The target is the protein component of bacterial ribonuclease P, the enzyme that trims the 5′ ends of precursor tRNAs. A nanobody is modelled against a site made mostly of loops and adjoining helix ends.

Target sequence: MLKKKQRMTKSQFDHYFKSGRKIHGEYLDIIYTESKCFHGAVVVGKKVFKKALLRNKLRRRIYSILYNLHKTHGFFGVYIILSKPTTSRAGFKEVQAEVRSLLAKSGVTQLE

Starting nanobody: EVQLVESGGGLVQAGGSLRLSCVASGITDFTGQVAWYRQPPGNERDWVATIAGDATRYADSVKGRFTVSRDNAKNTLYLQMNSLEPEDTATYYCWDARRRIWGQGTLVTVSS

Backbone model:
Amino acid sequence: MLKKKQRMTKSQFDHYFKSGRKIHGEYLDIIYTESKCFHGAVVVGKKVFKKALLRNKLRRRIYSILYNLHKTHGFFGVYIILSKPTTSRAGFKEVQAEVRSLLAKSGVTQLE
Amino acid sequence: EVQLVESGGGLVQAGGSLRLSCVASGITDFTGQVAWYRQPPGNERDWVATIAGDATRYADSVKGRFTVSRDNAKNTLYLQMNSLEPEDTATYYCWDARRRIWGQGTLVTVSS
């Protein structure tokens, strides 16, 4: 479950969204900012799934993948993960693989 | 040209201690996220410890035994390894996340 310290204010989100380094994938984009803190935000829009239940399920899945990698690889940083409409056709393994790939491309950890 | 050079590896008996160093050259700022990884013989490279600013994280297998630290005046990253076990045998590498470079590695062998 998302902790209070892991949430961003609207102002913080807008700042990182604007200034962060953008890394693009097939299903997801990540916006990364160097930091000694670890924070994550996951955005799933209605263009991905119309039903809120499905959007929330995907959001929780991506958070779980991110925090598990943080636990096992000890990286820091601020991550905004944006789902694309193509995510609606992706299974769990495909999403997990892309989160790993995008984190590796950010350089903060060596996952492979 | 930026280079990382690890040193301090060697042969040590179980229960012993070693201090590894990673000296960075060709940079003016060694304050970003840097990490120690290790590659046991015949295995993949595993995360050991990370330092970002004054924040640190450790893999569960080394927590309480290893301490990562940094001397920014000397552009040097340290890993103090205490209570060494045969399972700690590996080539140890430093990783600079900001520049996405590895050092060449230093071999640590822990005999029983």
């Amino acid at each position: 479950m998302l902790k209070k310290k892991q949430r961003m204010t609207k102002s913080q989100f807008d700042h990182y969204f604007k200034s962060g380094r953008k890394i693009h994938g097939e299903y997801l984009d990540i916006i990364y900012t160097e930091s000694k803190c670890f924070h994550g935000a996951v955005v799933v829009g209605k263009k991905v799934f119309k039903k809120a239940l499905l959007r929330n399920k995907l959001r929780r899945r991506i958070y779980s993948i991110l925090y598990n990698l943080h636990k096992t690889h000890g990286f820091f940083g601020v991550y905004i993960i944006l789902s694309k409409p193509t995510t609606s056709r992706a299974g769990f393994k495909e999403v997990q693989a892309e989160v790993r790939s995008l984190l590796a491309k950010s350089g903060v950890t060596q996952l492979e | 040209e930026v280079q990382l050079v690890e040193s301090g590896g060697g042969l040590v008996q179980a229960g012993g201690s070693l201090r590894l160093s990673c000296v960075a050259s060709g940079i003016t700022d060694f304050t970003g996220q840097v990490a120690w990884y290790r590659q046991p013989p015949g295995n993949e490279r595993d995360w050991v410890a990370t330092i970002a600013g004054d924040a640190t994280r450790y893999a569960d297998s080394v927590k309480g035994r290893f301490t990562v630290s940094r001397d920014n005046a000397k552009n040097t990253l340290y890993l103090q390894m205490n209570s060494l076990e045969p399972e700690d045998t590996a080539t140890y590498y430093c990783w600079d996340a900001r520049r996405r470079i590895w050092g060449q590695g230093t071999l640590v062998t822990v005999s029983s």

Every structure and outcome here is computed, and none rests on a binding measurement. Residues are numbered sequentially along each chain, not by an antibody scheme. Each step makes its swaps in the template, meaning the best nanobody so far.

What does A52L, in CDR2, do to the starting design? The predicted effect is positive. Alanine rests against the target's K36 and F76, and leucine keeps both while also reaching target E34. The longer nonpolar side chain probably covers this patch more fully. A52L is carried forward in the template.

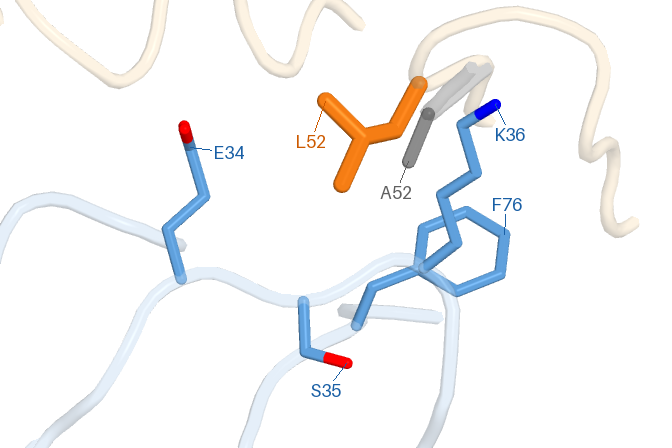
A52L beside target E34, S35, K36 and F76, with the old side chain gray, the new one orange and target residues blue. Here and below, any dashes link polar atoms that lie close in one sampled model; the text goes by what most predictions agree on, which may be fewer bonds.

How do L52K and D54E fare together in CDR2? By the model, this nanobody is less likely to bind. K52 forms a salt bridge with target E34, and E54 preserves aspartate's bridge to target K36. However, the binder's R98 loses its own bridge to E34, so lysine may merely displace an existing partner. The template stands.

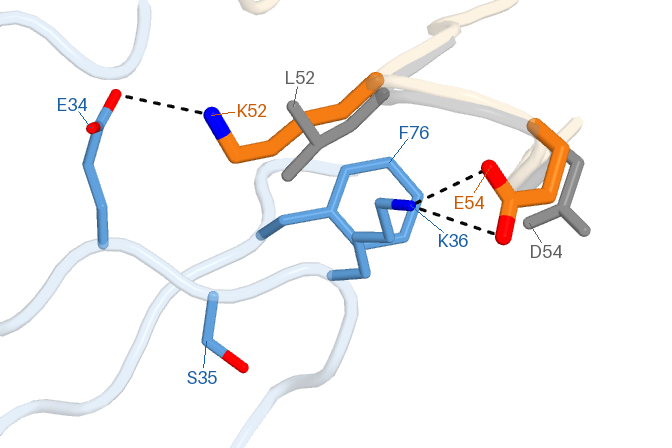
L52K and D54E with target E34, S35, K36 and F76.

What follows from the CDR2 swaps T50V and G53N? Their predicted effect is negative. Valine resembles threonine in shape and still meets target F76, but it has no hydroxyl, and the hydrogen bond to the target's G74 backbone disappears. Position 53 only grazes target K36 either way. The lost bond is a plausible cause, though the swaps are not separated.

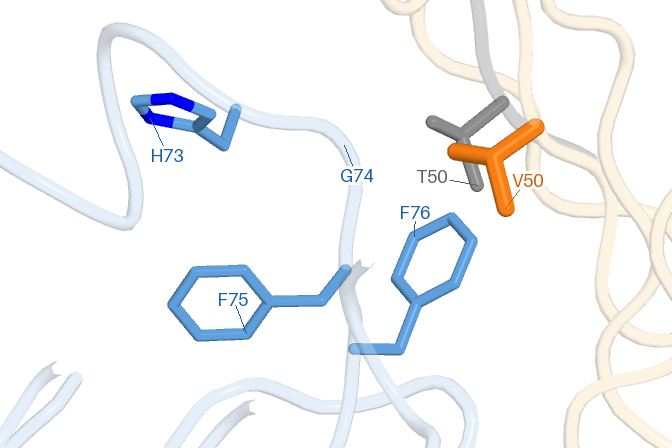
T50V with target H73, G74, F75 and F76.

What if L52K is paired with R100D in CDR3? Binding becomes much less likely in the model. Lysine again takes target E34 from the binder's R98. Meanwhile, R100's contact with target G107 gives way to an aspartate that only brushes target Q110. The step may suffer from disturbing both loops at once.

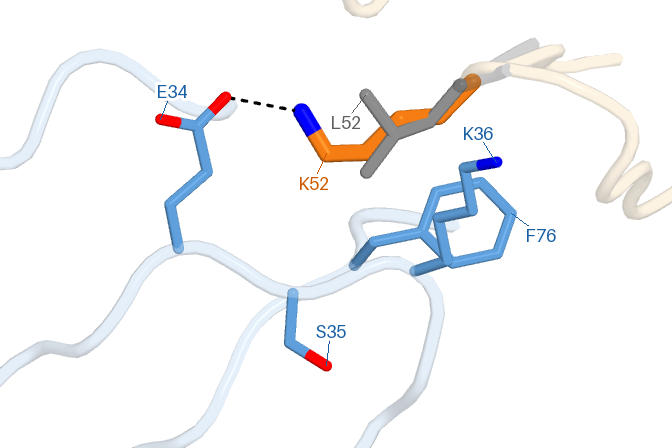
L52K with target E34, S35, K36 and F76.

How does L52N do alone? The prediction is negative. Asparagine stays against the target's K36 and F76 and adds a hydrogen bond to its S35 backbone, but gives up leucine's contact with E34. The new bond apparently does not repay the loss of nonpolar coverage.

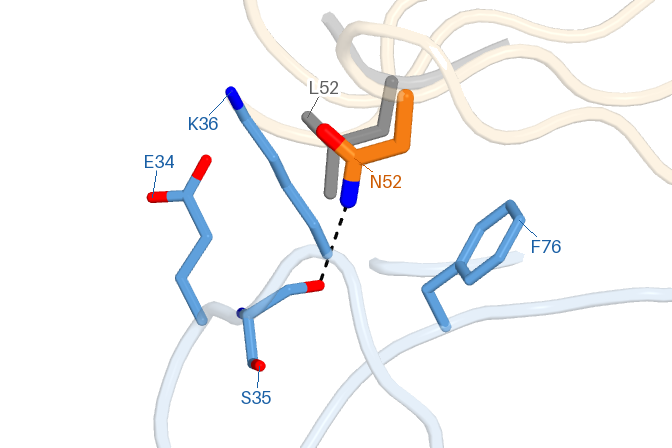
L52N beside target E34, S35, K36 and F76.

Further along CDR2, what comes of T56V with R57Q? The model makes this design less likely to bind. Position 56 remains at the fringe of target F76. Glutamine keeps arginine's contacts with target G74 and F76 but neither touches nor hydrogen-bonds to target H70, suggesting that arginine's reach is useful. The binder's T50 also loses its bond to G74.

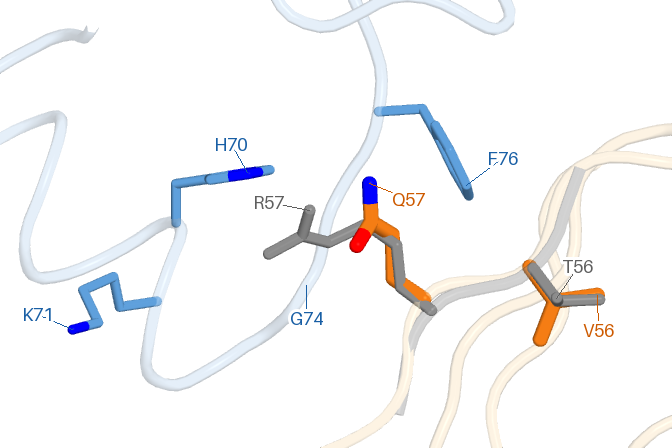
R57Q and T56V with target H70, K71, G74 and F76.

What happens when R98V and R100T replace two CDR3 arginines? The step has a negative predicted effect. The salt bridge from R98 to target E34 is gone, and valine finds no lasting partner. Threonine scarcely reaches target G107, where R100 rests in the template. Either loss could contribute.

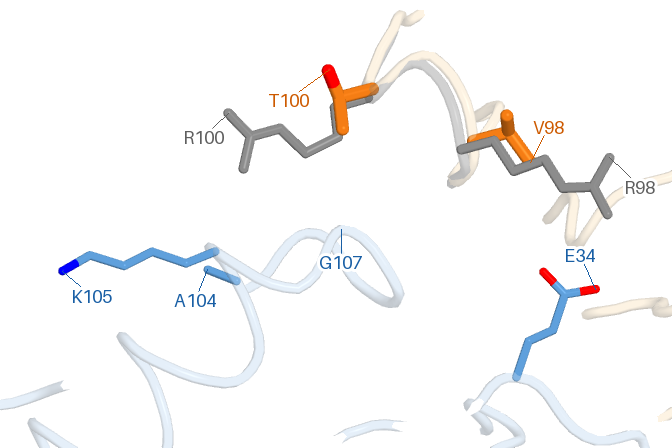
R100T and R98V with target E34, A104, K105 and G107.

How does CDR2 respond to L52Y with A55G? Modelled binding is less likely. Tyrosine lies against the target's S35, K36 and F76 but lacks leucine's contact with E34. Glycine removes the methyl group that meets K36 and F76, and the binder's D54 loses its bridge to K36. Added bulk at one position does not seem to replace these neighbouring contacts.

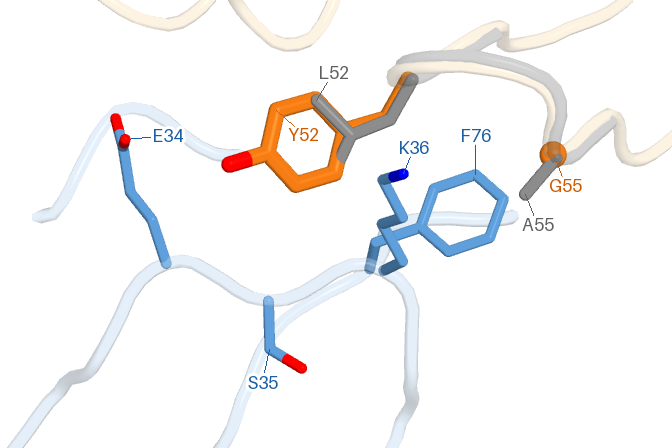
L52Y and A55G with target E34, S35, K36 and F76.

What does the single swap T50H bring? Its predicted effect is strongly negative. Histidine hydrogen-bonds to the target backbone at H73 and V108 and touches G74, F75 and F76. Yet threonine's bond to G74 is lost, as is the bond from binder Y37 to target H73. The ring may be too large to fit without shifting its neighbours.

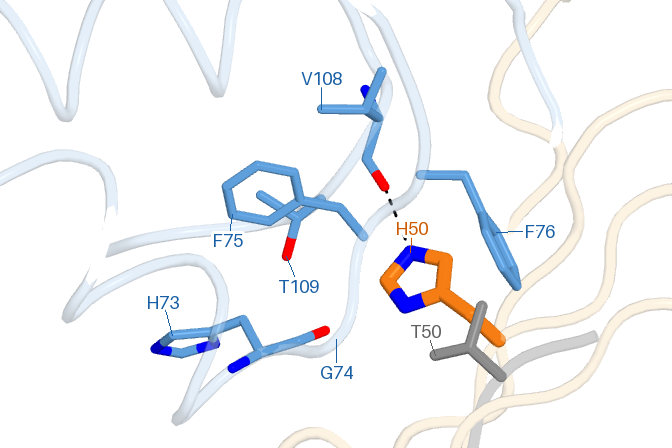
T50H with target H73, G74, F75, F76, V108 and T109.

In CDR1, what is the result of Q33R? The nanobody is far less likely to bind, by the model. Glutamine lies against target F75 and F76 and hydrogen-bonds to the backbone of F76 and V108. Arginine still touches V108 but bonds to target Y32 instead, while the binder's T50 and R98 lose their polar links. The shorter, neutral amide seems better matched to this exposed backbone.

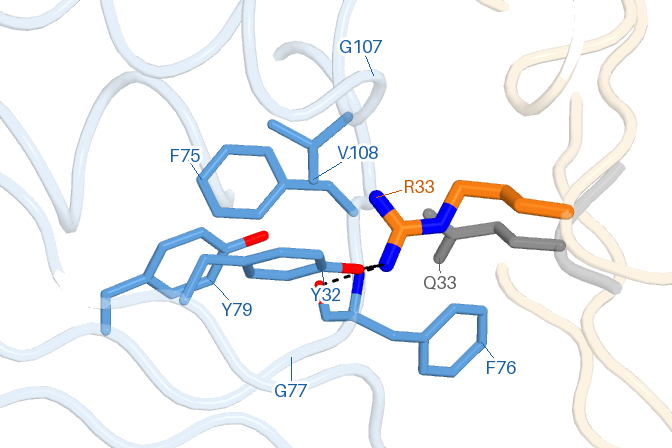
Q33R with target Y32, F75, F76, G77, Y79, G107 and V108.

What about T56I in CDR2 with A97Y in CDR3? The predicted effect is strongly positive. Alanine touches only target V108, whereas tyrosine spreads across the target's F75, G107 and V108, and binder W95 gains a bond to the G107 backbone. Position 56 still hardly meets target F76. An aromatic ring covering a nonpolar patch is the likelier explanation, although it is not tested alone. Both swaps enter the template.

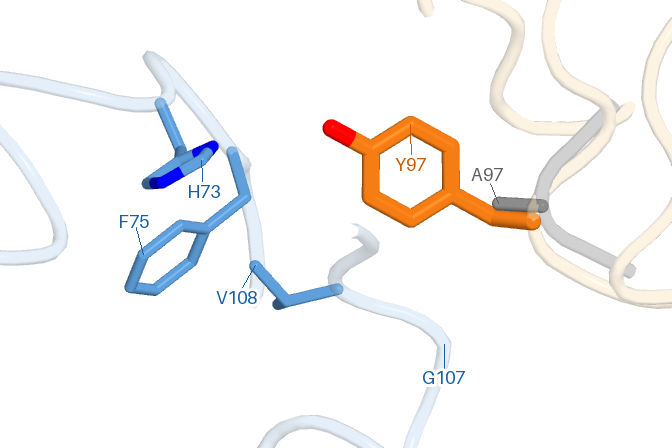
A97Y with target H73, F75, G107 and V108.

How does this template take Q33F with L52V? Binding is predicted to be far less likely. The nanobody cannot be placed reliably, so there are no new contacts to explain the result. Phenylalanine's side chain cannot reproduce Q33's bond to the target's F76 backbone, and valine has less reach than leucine, but these remain possible causes only.

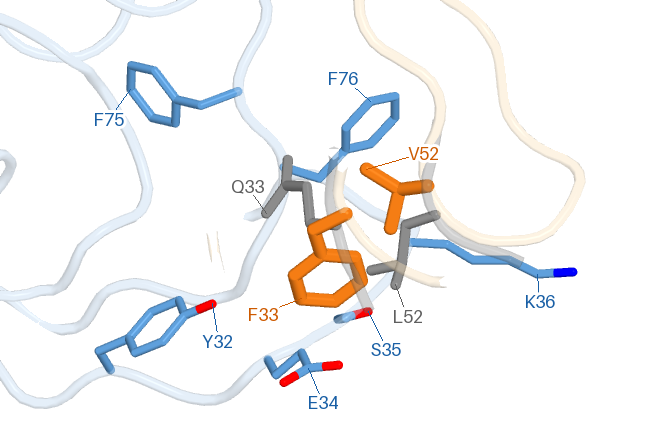
L52V and Q33F with target Y32, E34, S35, K36, F75 and F76.

Where do T50W and L52M lead? The predicted effect is large and negative, and the modelled complex is too uncertain for its contacts to be read. Tryptophan may crowd the spot where T50 bonds to target G74. Whether methionine could cover leucine's patch is unresolved.

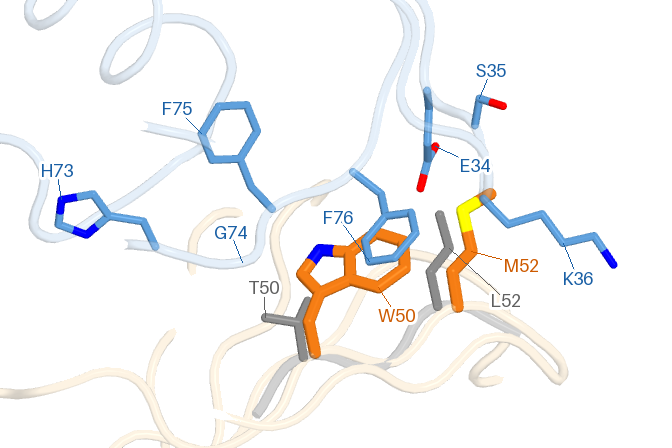
L52M and T50W with target E34, S35, K36, H73, G74, F75 and F76.

What does T50I do by itself? It makes binding much less likely in the model. Isoleucine touches target G74 and F76 but cannot supply threonine's hydrogen bond, and the backbone bond made by the binder's framework W47 moves from target H73 to T72. Nonpolar contact appears a poor substitute for the small hydroxyl-bearing side chain.

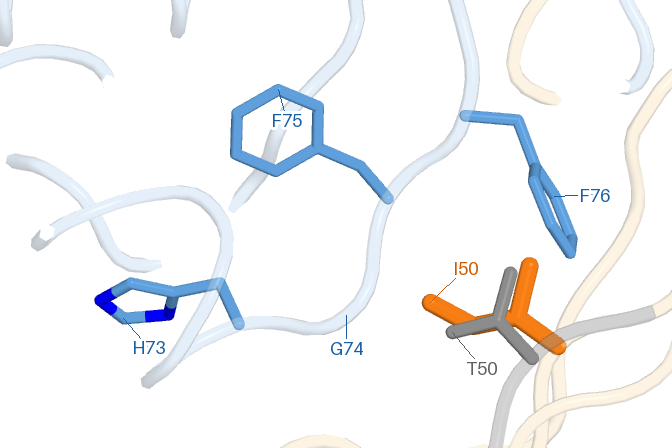
T50I with target H73, G74, F75 and F76.

Back in CDR3, how does R98H fare? Predicted binding is about the same, and the template keeps R98. Histidine gives up the salt bridge to target E34 without making any stable contact. That bridge therefore seems dispensable in this template.

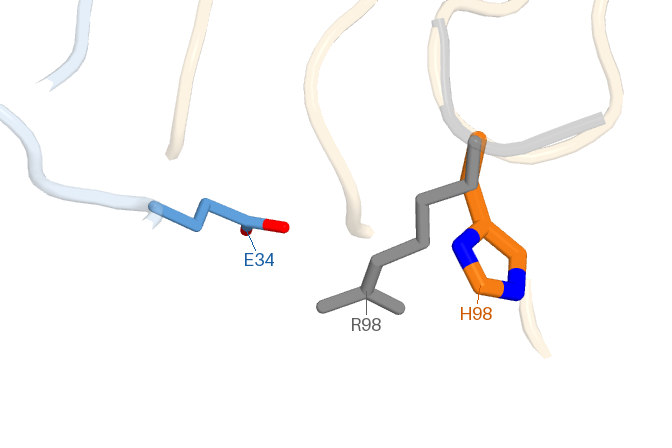
R98H with target E34.

What is the effect of D54W in CDR2 with Y97T in CDR3? The prediction is strongly negative. Tryptophan leans on target K36 but cannot pair with its charge as aspartate does. Threonine retains contact with target G107 and V108 while losing F75. This fits a role for the tyrosine ring, though the missing salt bridge may matter too.

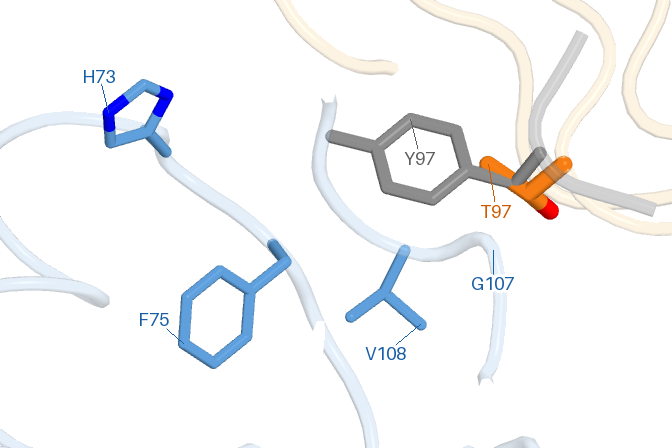
Y97T with target H73, F75, G107 and V108.

How does I56L, in CDR2, compare with the template? The predicted effect is neutral, and I56 stays. Both side chains only skim target F76, so moving the branch point probably changes little at the interface.

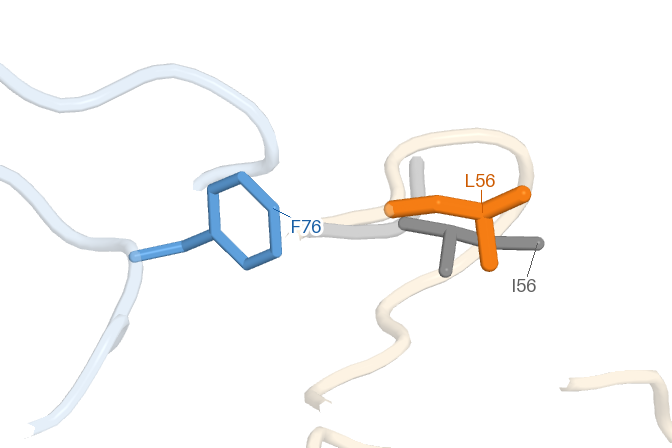
I56L with target F76.

The best design overall carries A52L, T56I and A97Y. Its modelled interface is confident, and it is predicted to be far more likely to bind than the starting nanobody.

Final sequence: EVQLVESGGGLVQAGGSLRLSCVASGITDFTGQVAWYRQPPGNERDWVATILGDAIRYADSVKGRFTVSRDNAKNTLYLQMNSLEPEDTATYYCWDYRRRIWGQGTLVTVSS

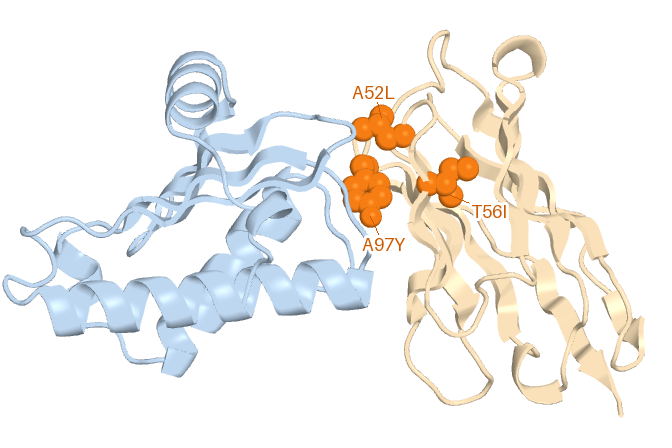
The final complex, with the target pale blue, the binder pale orange and the side chains from A52L, T56I and A97Y as orange spheres.

The predictions favor a binder that covers the target's F75 and F76 while hydrogen-bonding to the backbone around them. On the binder, this means leucine at 52 against target E34 to K36 and F76, and probably an aromatic ring at 97 against target F75, G107 and V108. Glutamine at 33 and the small, polar threonine at 50 supply backbone bonds.

The binder's acidic D54, small A55 and long R57 and R100 look worth keeping, although each is changed only alongside another swap. Its Y37, W47, W95 and W102 also line the interface but are untested. Position 56 tolerates leucine, and 98 tolerates histidine. The predictions argue against bulky or purely nonpolar residues at 50, arginine at 33, and asparagine or probably lysine at 52, and they caution against new polar contacts that come at the expense of an existing fit.